# Mutations in a nanobody designed against an EthD family reductase

Target, an EthD family reductase from Candidatus Bathyarchaeota (possibly a single domain): MPTVFVLSKLRPGVDPKKYEKWVQEYDYPTSKKLKSIIHYRAYKVKGALEGEPEYSYIEHIYVTDIEEYKKDLSTSVAKELLKQWSSFIGEAKVLFTEVIE

Starting nanobody, numbered sequentially along the chain: QVQLQESGGGLVQPGGSLRLSCTASESTANILPMGWYRQISGKERELVARIWLEDSDLDYSDSVKGRFTITRDNTKNTVYLQMNSLKRGDTAVYYCNAAEYKYYILRQIWGQGTQVTVSS

Backbone model:
């Protein structure tokens, strides 16, 4: 199953509660408009087993197909989503994966 | 690698004005916004102003609205911050900032910082 993971950190001075509210009220409903996305959930990193966690959030996205997901990223809906997301998130990596069955 | 060069800081009396500039070393094709953060002594960096390069939308912090104006010159890969009616509370190091998104990596690019001091 094609799966996308996003590892991210907030910009300086961003309130985590404000970002998380935006995730609930805008990100989740808007992501449902993207036809390639089967399921999406964001996770707050609560810590690491040792030291400070390198990332603050992890997004877990099941998609129909990686190429269809890339096509969705060029739509006006996804461009607006990227803009708003990047107003909260300062560093991120998007990883394309497949499950090891 | 995109680098940011800012200039225009200095010492000014309350009520005075300064203009900051920030120039990107290369094309801004992969830059989402450009703008400024500031670090007031003893505090975290905070957003001051930014301009979104795709649609020219603007964000200002509440503390500078009506006093600061961000503008852009696409021909020079440069943004400007006009700072009017300066107050002692505006004293900070001002950092140019850009967010670059390419190859599915979002990263921030920071200038070296320029000191703005408002004092009589």
């Amino acid at each position: 199953m094609p799966t996308v993971f996003v590892l991210s950190k907030l910009r300086p001075g961003v309130d985590p509660k404000k970002y998380e509210k935006w995730v609930q009220e805008y990100d989740y409903p808007t992501s449902k408009k993207l036809k390639s996305i089967i399921h999406y959930r964001a996770y707050k990193v609560k810590g690491a087993l040792e030291g400070e966690p390198e990332y603050s959030y992890i997004e877990h996205i099941y998609v129909t197909d990686i190429e269809e997901y890339k096509k969705d990223l060029s739509t006006s809906v996804a461009k607006e989503l990227l803009k708003q997301w990047s107003s909260f998130i300062g560093e991120a990596k998007v990883l394309f994966t497949e499950v090891i069955e | 690698q995109v680098q940011l060069q800012e200039s225009g800081g200095g010492l000014v009396q309350p009520g005075g004005s300064l203009r900051l500039s920030c120039t990107a070393s290369e094309s801004t094709a992969n830059i989402l916004p450009m703008g400024w953060y500031r670090q007031i002594s003893g505090k975290e960096r905070e957003l001051v102003a930014r301009i979104w390069l795709e649609d020219s939308d603007l964000d200002y912090s509440d503390s500078v609205k009506g006093r600061f104006t961000i503008t852009r010159d696409n021909t020079k890969n440069t943004v400007y911050l006009q700072m009017n009616s300066l107050k002692r509370g505006d004293t900070a190091v001002y950092y140019c900032n850009a967010a670059e998104y390419k190859y599915y990596i979002l990263r921030q690019i920071w200038g070296q910082g320029t000191q703005v001091t408002v004092s009589s």

All structures and binding effects described here were computed, and none was measured.

Design 1. Arg50→Lys + Leu106→Phe. In the nanobody's CDR2, Arg50 lay against target Ser87, near the like-charged Arg11. In CDR3, Leu106 packed against target Trp85, Ser86, Ile89, Gly90 and Ala92, and shared a backbone hydrogen bond with Ala92. The predicted effect was strongly negative relative to the starting design, which remained the current lead. No reliable binding mode emerged. A rigid ring may have fitted leucine's site poorly, although lysine could also have been responsible.

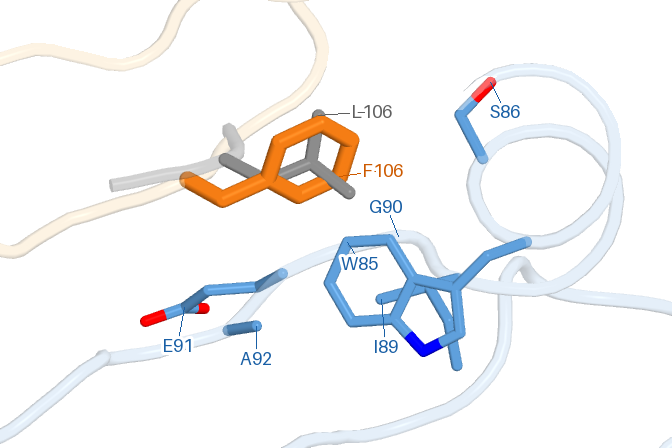
Leu106→Phe beside target Trp85, Ser86, Ile89 and Ala92, with the old side chain gray, the new one orange and target residues blue. Only one of the repeated predictions is pictured each time, with dashes for its possible hydrogen bonds; the text counts only contacts that most of the models share.

Design 2. Leu32→Met + Leu106→Gly. Leu32, in CDR1, only grazed target Leu82 and Ser86, whereas Leu106 sat between the target's Trp85 helix and Ala92 strand. A large predicted loss followed, and the complex could not be modelled with confidence. Glycine removes the hydrophobic side chain and loosens the backbone, making it the likelier cause.

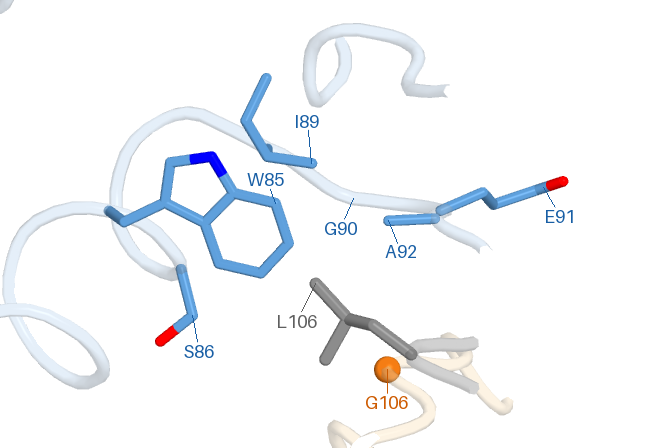
Leu106→Gly, overlaid on the earlier design's pose, near target Trp85, Ile89 and Ala92.

Design 3. Tyr104→Val + Leu106→Ile. Tyr104, in CDR3, covered target Val94 and Phe96 and hydrogen-bonded to Val94 backbone to backbone, as Leu106 did to Ala92. The pair had a strongly negative predicted effect. The nanobody's placement became uncertain. Both replacements suit an extended backbone, but valine lacks tyrosine's reach and isoleucine branches earlier than leucine, so packing may have suffered.

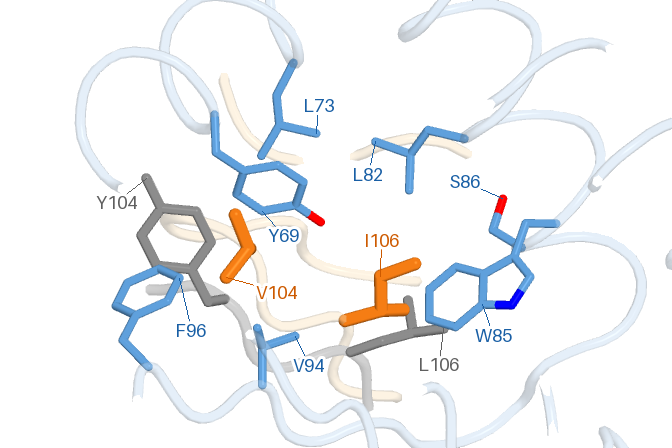
Tyr104→Val + Leu106→Ile among target Leu73, Trp85, Val94 and Phe96.

Design 4. Leu32→Tyr + Leu106→Phe. These mutations replaced the leucine bordering target Leu82 and the leucine seated against Trp85 and Ile89. The predicted loss was large, with no dependable pose. Phe106 had now fared poorly with two different partners, which cast suspicion on it without isolating its effect.

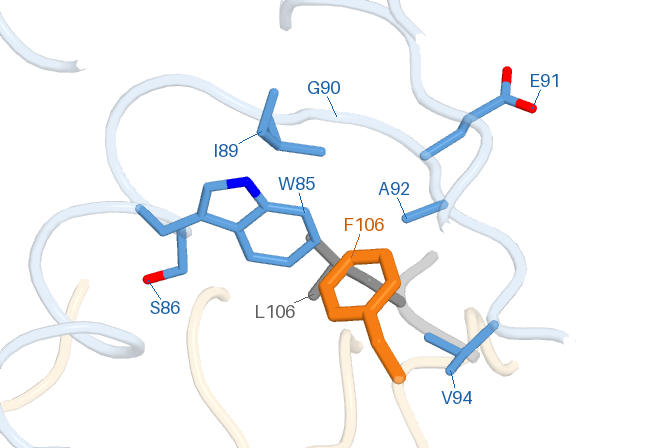
Leu106→Phe with target Trp85, Ile89, Ala92 and Val94.

Design 5. Ala29→Phe + Gln108→Glu. Ala29, in CDR1, had no stable target contact. Gln108, in CDR3, hydrogen-bonded to target Arg11 and rested on Gly90. The result was a large predicted loss, and no convincing complex was obtained. Glutamate should complement arginine, so the bulky Phe29 may have disturbed CDR1, but there were no contacts from which to judge.

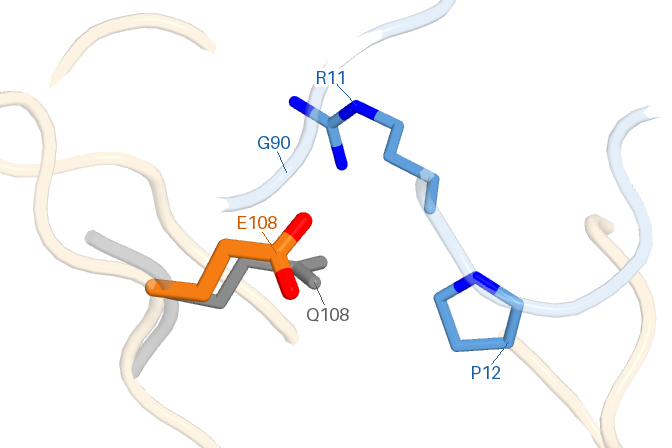
Gln108→Glu, overlaid on the earlier design's pose, near target Arg11, Pro12 and Gly90.

Design 6. Asp55→Trp + Leu106→Gln. Asp55, in CDR2, formed a salt bridge with target Lys83, and Leu106 packed beside Trp85 and Ile89. The predicted effect was strongly negative. The binding orientation was unresolved. Removing a charge pair or placing an amide against nonpolar surface could each have been costly.

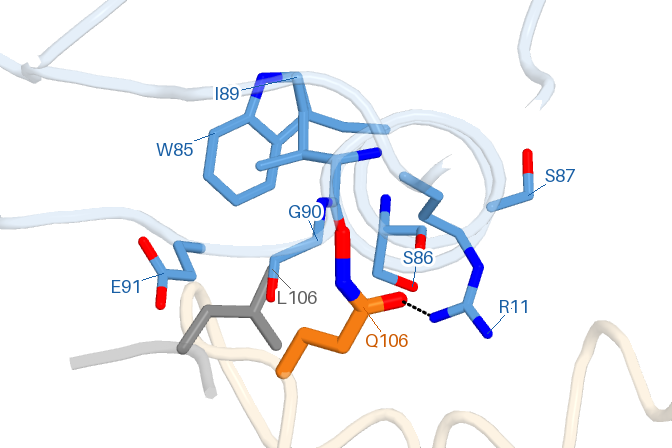
Leu106→Gln near target Arg11, Trp85, Ser86 and Ile89.

Design 7. Arg50→Ile + Arg107→Asn. Arg50 touched target Ser87 close to Arg11, while Arg107, in CDR3, skimmed Gly90 and Glu91. This design showed a large predicted loss. Ile50 made no lasting contact, and Asn107 only brushed Gly90. Nanobody Ile105 gained packing with target Lys93, but Leu106 lost Ser86. Any relief of repulsion from Arg11 was apparently outweighed, perhaps by lost Ser87 packing or weaker attraction to Glu91.

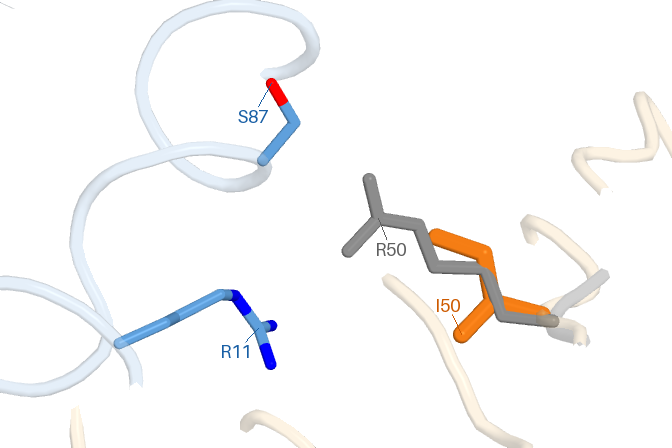
Arg50→Ile with target Arg11 and Ser87.

Design 8. Tyr101→Glu + Leu106→Ile. Tyr101, in CDR3, leaned on target Leu82, near the patch around Trp85 occupied by Leu106. Another large predicted loss left the starting design as the current lead. No pose could be trusted. A carboxylate is a poor partner for leucine, though Ile106, shared with design 3, was also suspect.

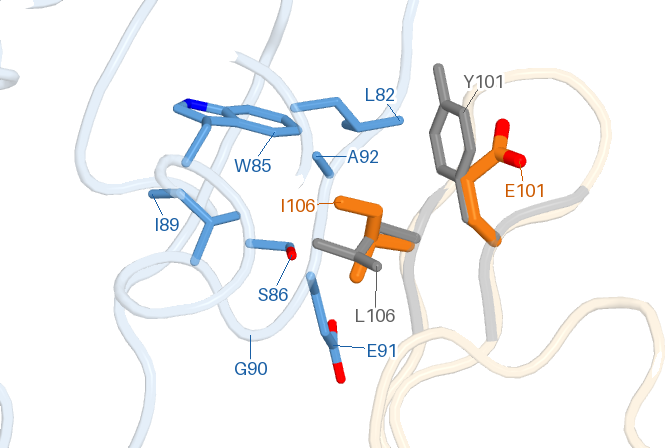
Tyr101→Glu + Leu106→Ile beside target Leu82, Trp85 and Ile89.

Design 9. Pro33→Asp + Gln108→Glu. Pro33, in CDR1, made marginal contact with target Arg11, to which Gln108 hydrogen-bonded. The predicted effect was positive, and this design became the current lead, carrying both mutations forward. Asp33 and Glu108 each formed a salt bridge with Arg11. Glu108 also kept the packing on target Gly90 and added a backbone hydrogen bond to it. Charge complementarity probably explained the gain, though the credit could not be divided. Glu108 was evidently acceptable here, pointing toward Phe29 as the problem in design 5.

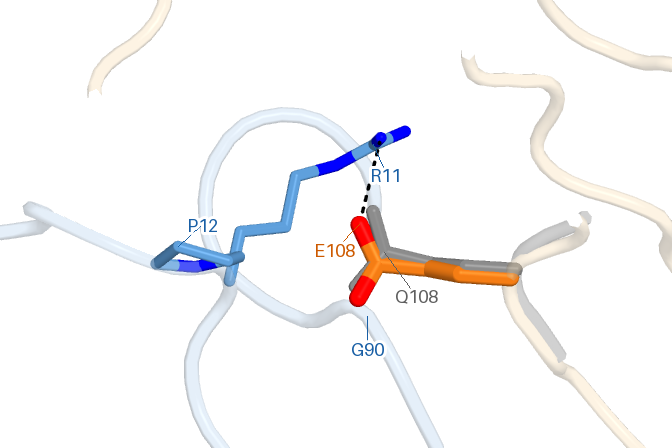
Gln108→Glu with target Arg11, Pro12 and Gly90.

Design 10. Ala99→Asn + Tyr101→Phe. Ala99, in CDR3, scarcely reached target Arg11, and Tyr101 contacted Leu82. Predicted binding was essentially unchanged from the current lead, and neither mutation was kept. Asn99 packed on Arg11 and hydrogen-bonded to the target backbone at Ser86 and Ile89, while Phe101 touched Leu82 and Val94. The added contacts brought no net benefit, perhaps because burying an amide or losing the hydroxyl offset them.

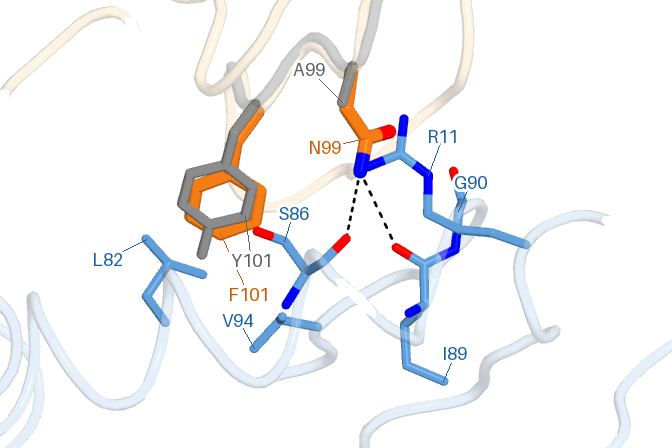
Ala99→Asn + Tyr101→Phe among target Arg11, Leu82, Ser86, Ile89 and Val94.

Design 11. Asn97→Thr + Glu108→Tyr. Both CDR3 residues engaged target Arg11, Asn97 through a hydrogen bond and Glu108 through a salt bridge. The predicted effect was strongly negative. Thr97 lost touch with the target. Tyr108 packed against and hydrogen-bonded to Arg11, retaining the Gly90 backbone bond. Giving up the Asn97 bond and a charge while adding bulk may together have disrupted the arginine's surroundings.

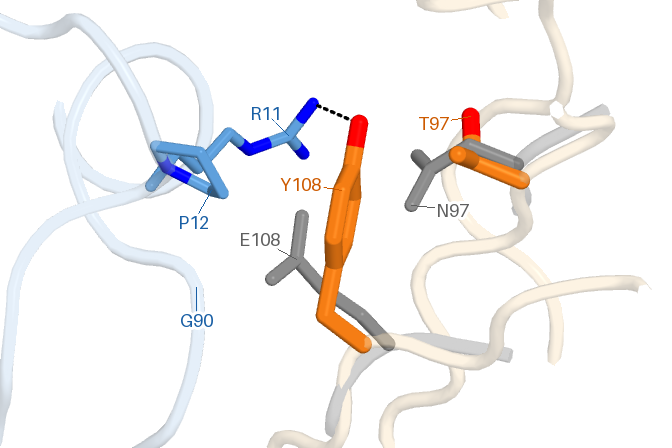
Asn97→Thr + Glu108→Tyr around target Arg11, Pro12 and Gly90.

Design 12. Asp33→Ser + Glu108→Asp. Both original acids were paired with target Arg11. The predicted effect was neutral, and the current lead stood. Ser33 hardly touched Arg11, but Asp108 preserved the salt bridge and Gly90 contacts. The nanobody's Asn97 lost its bond to Arg11, and framework Tyr37 lost its packing on target Pro12. A single acid seemed sufficient in this setting, and the Asn97 bond dispensable.

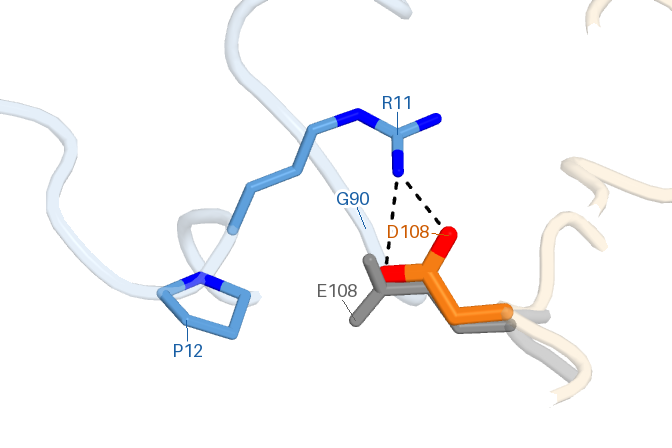
Glu108→Asp near target Arg11, Pro12 and Gly90.

Design 13. Tyr104→Ile + Ile105→Tyr. In the current lead, Tyr104 spanned target Lys70, Leu73, Val94 and Phe96, while its CDR3 neighbor Ile105 grazed Ala92. The swap gave a predicted loss. Ile104 retained only the backbone bond to Val94, and Tyr105 lightly touched target Ala92, Lys93 and Val94. Adjacent side chains in a strand point in opposite directions, so the relocated ring probably could not replace the lost packing.

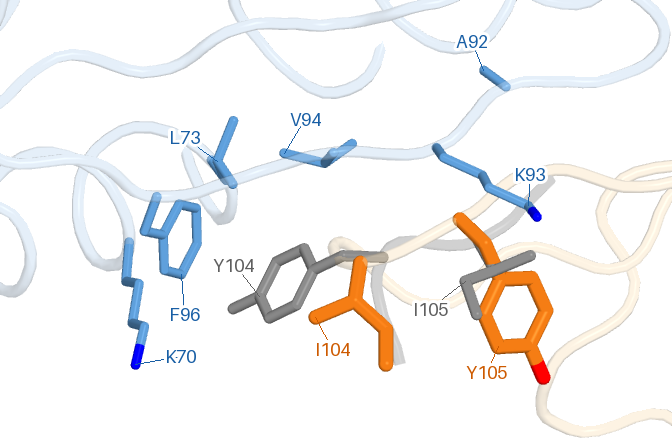
Tyr104→Ile + Ile105→Tyr along target Lys70, Leu73, Lys93, Val94 and Phe96.

Design 14. Trp52→Glu + Ile105→Leu. Trp52, in CDR2, lay across target Lys83 and Ser87, and Ile105 had little contact with Ala92. A large predicted loss resulted. Glu52 touched Lys83 without forming a salt bridge, and neither it nor nanobody Arg50 packed on Ser87. Leu105 reached target Lys93. The helix likely needed the broad indole surface more than another acid.

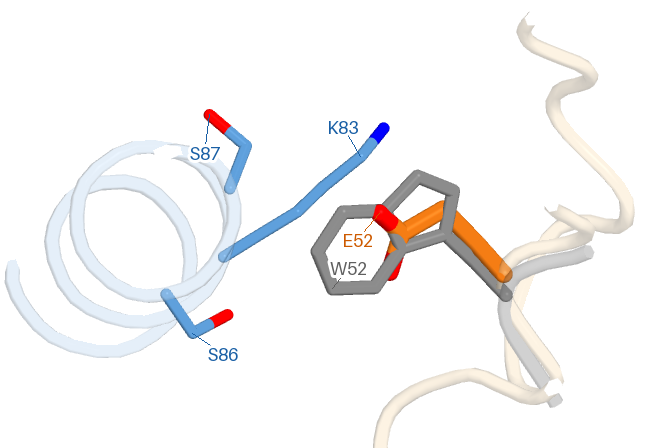
Trp52→Glu facing target Lys83, Ser86 and Ser87.

Design 15. Asp33→Glu + Glu108→Pro. Both residues formed salt bridges with target Arg11, and Glu108 also bonded to the Gly90 backbone. The predicted effect was negative. Glu33 kept its salt bridge and nanobody Trp52 gained contact with target Ser86, but Pro108 packed only on Glu91. Proline has no backbone NH to donate, so the broken pairing with Gly90 was a plausible cause.

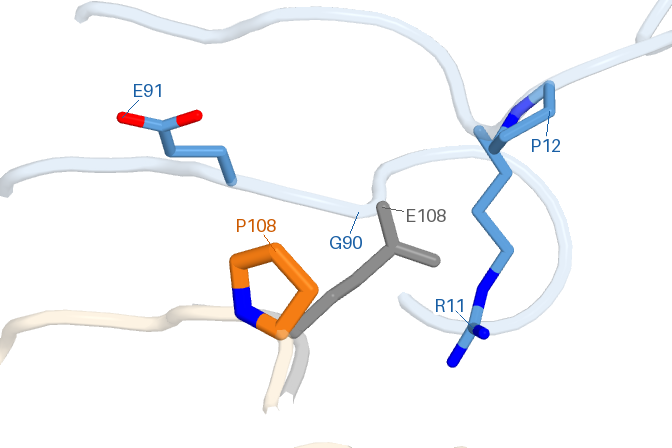
Glu108→Pro near target Arg11, Gly90 and Glu91.

Design 16. Leu106→Tyr + Glu108→Leu. Leu106 packed on target Trp85, Ile89, Gly90 and Ala92, and Glu108 paired with Arg11. There was no appreciable predicted change, so the current lead was retained. Tyr106 kept leucine's contacts and hydrogen-bonded to target Arg11 and the Ser86 and Ile89 backbone. Leu108 packed on Arg11 and preserved the Gly90 bond. Nanobody Glu54 gained a salt bridge with target Lys79, while Asn97 lost Arg11 and Tyr104 lost Lys70 and Leu73. Position 106 could therefore accommodate a ring. The hydroxyl may have distinguished tyrosine from phenylalanine, although the sequence backgrounds also differed.

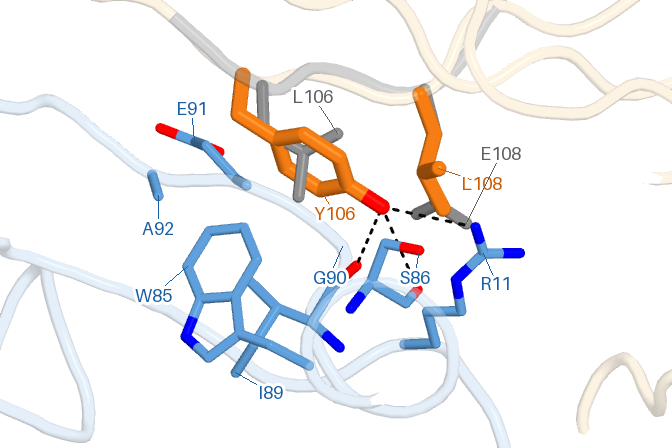
Leu106→Tyr + Glu108→Leu among target Arg11, Trp85, Ser86, Ile89 and Gly90.

Design 17. Ala99→Asn + Tyr103→Asp. Ala99 lay at the edge of target Arg11, and Tyr103, also in CDR3, had no persistent target contact. A predicted gain made this the current lead, with both mutations retained. Asn99 again packed on Arg11 and bonded to the Ser86 and Ile89 backbone. Asp103 made no steady contact, and Tyr104 lost target Leu73. Because Asn99 had brought no net gain alongside Phe101, the contacts alone did not explain the difference. Asp103 may have favored the loop's shape or complemented the lysine-rich target surface, or Phe101 may have masked a benefit.

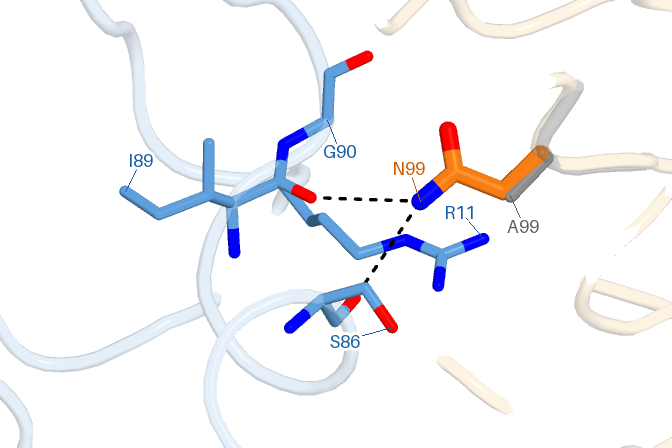
Ala99→Asn with target Arg11, Ser86, Ile89 and Gly90.

Design 18. Ala29→Asp + Leu58→Ile. Neither Ala29 in CDR1 nor Leu58 in CDR2 consistently touched the target. The predicted effect was negligible, and the current lead was kept. Both new side chains also stayed off the interface, which probably explained their tolerance.

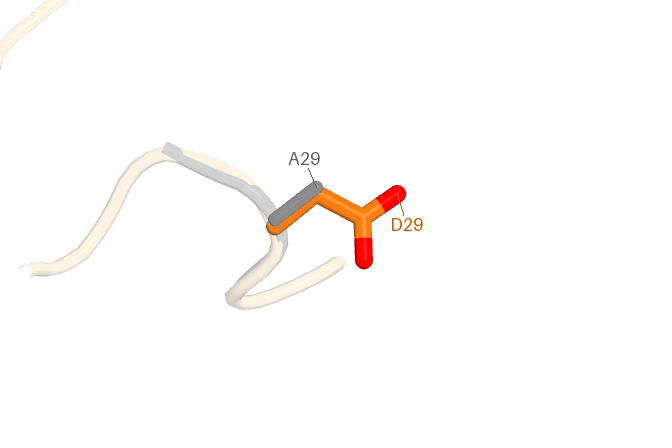
Ala29→Asp, with no target residue close enough to be drawn.

Design 17 was the best overall, carrying Pro33→Asp + Ala99→Asn + Tyr103→Asp + Gln108→Glu. It showed a large predicted gain over the starting nanobody and a confidently modelled interface.

Final sequence: QVQLQESGGGLVQPGGSLRLSCTASESTANILDMGWYRQISGKERELVARIWLEDSDLDYSDSVKGRFTITRDNTKNTVYLQMNSLKRGDTAVYYCNANEYKDYILREIWGQGTQVTVSS

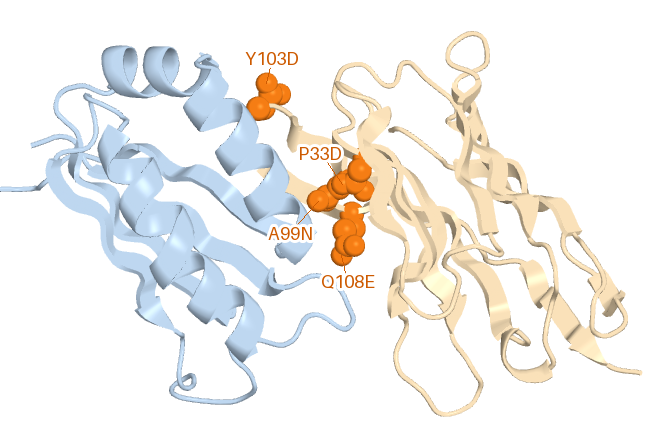
The final complex, with the target pale blue, the nanobody pale orange and side chains that differ from the start as orange spheres.

Although mutations were only tested in pairs, the predictions favored a CDR3 whose positions 104, 106 and 108 paired through the backbone with target Val94, Ala92 and Gly90. They favored an aromatic side chain at 104 over target Val94 and Phe96, and at 101 against Leu82. Leucine suited position 106, beside target Trp85 and Ile89, and tyrosine was the only alternative tolerated in the combinations tried.

Around target Arg11, the predictions favored at least one acid at nanobody position 33 or 108, with Tyr37 and Asn97 as hydrogen-bond partners and Asn99 reaching the adjacent target backbone. On the target helix bearing Lys83 and Ser87, they favored retaining Trp52 and Arg50, despite the latter's charge, with Asp55 and Asp57 pairing with the lysine.

The predictions argued against proline at 108, smaller branched residues at 104, and phenylalanine, glycine, isoleucine or glutamine at 106. They also disfavored designs that traded aromatic packing for an acid at 52 or 101, or placed phenylalanine at 29. Added charge appeared most useful where it met a partner while leaving packing and backbone pairing intact.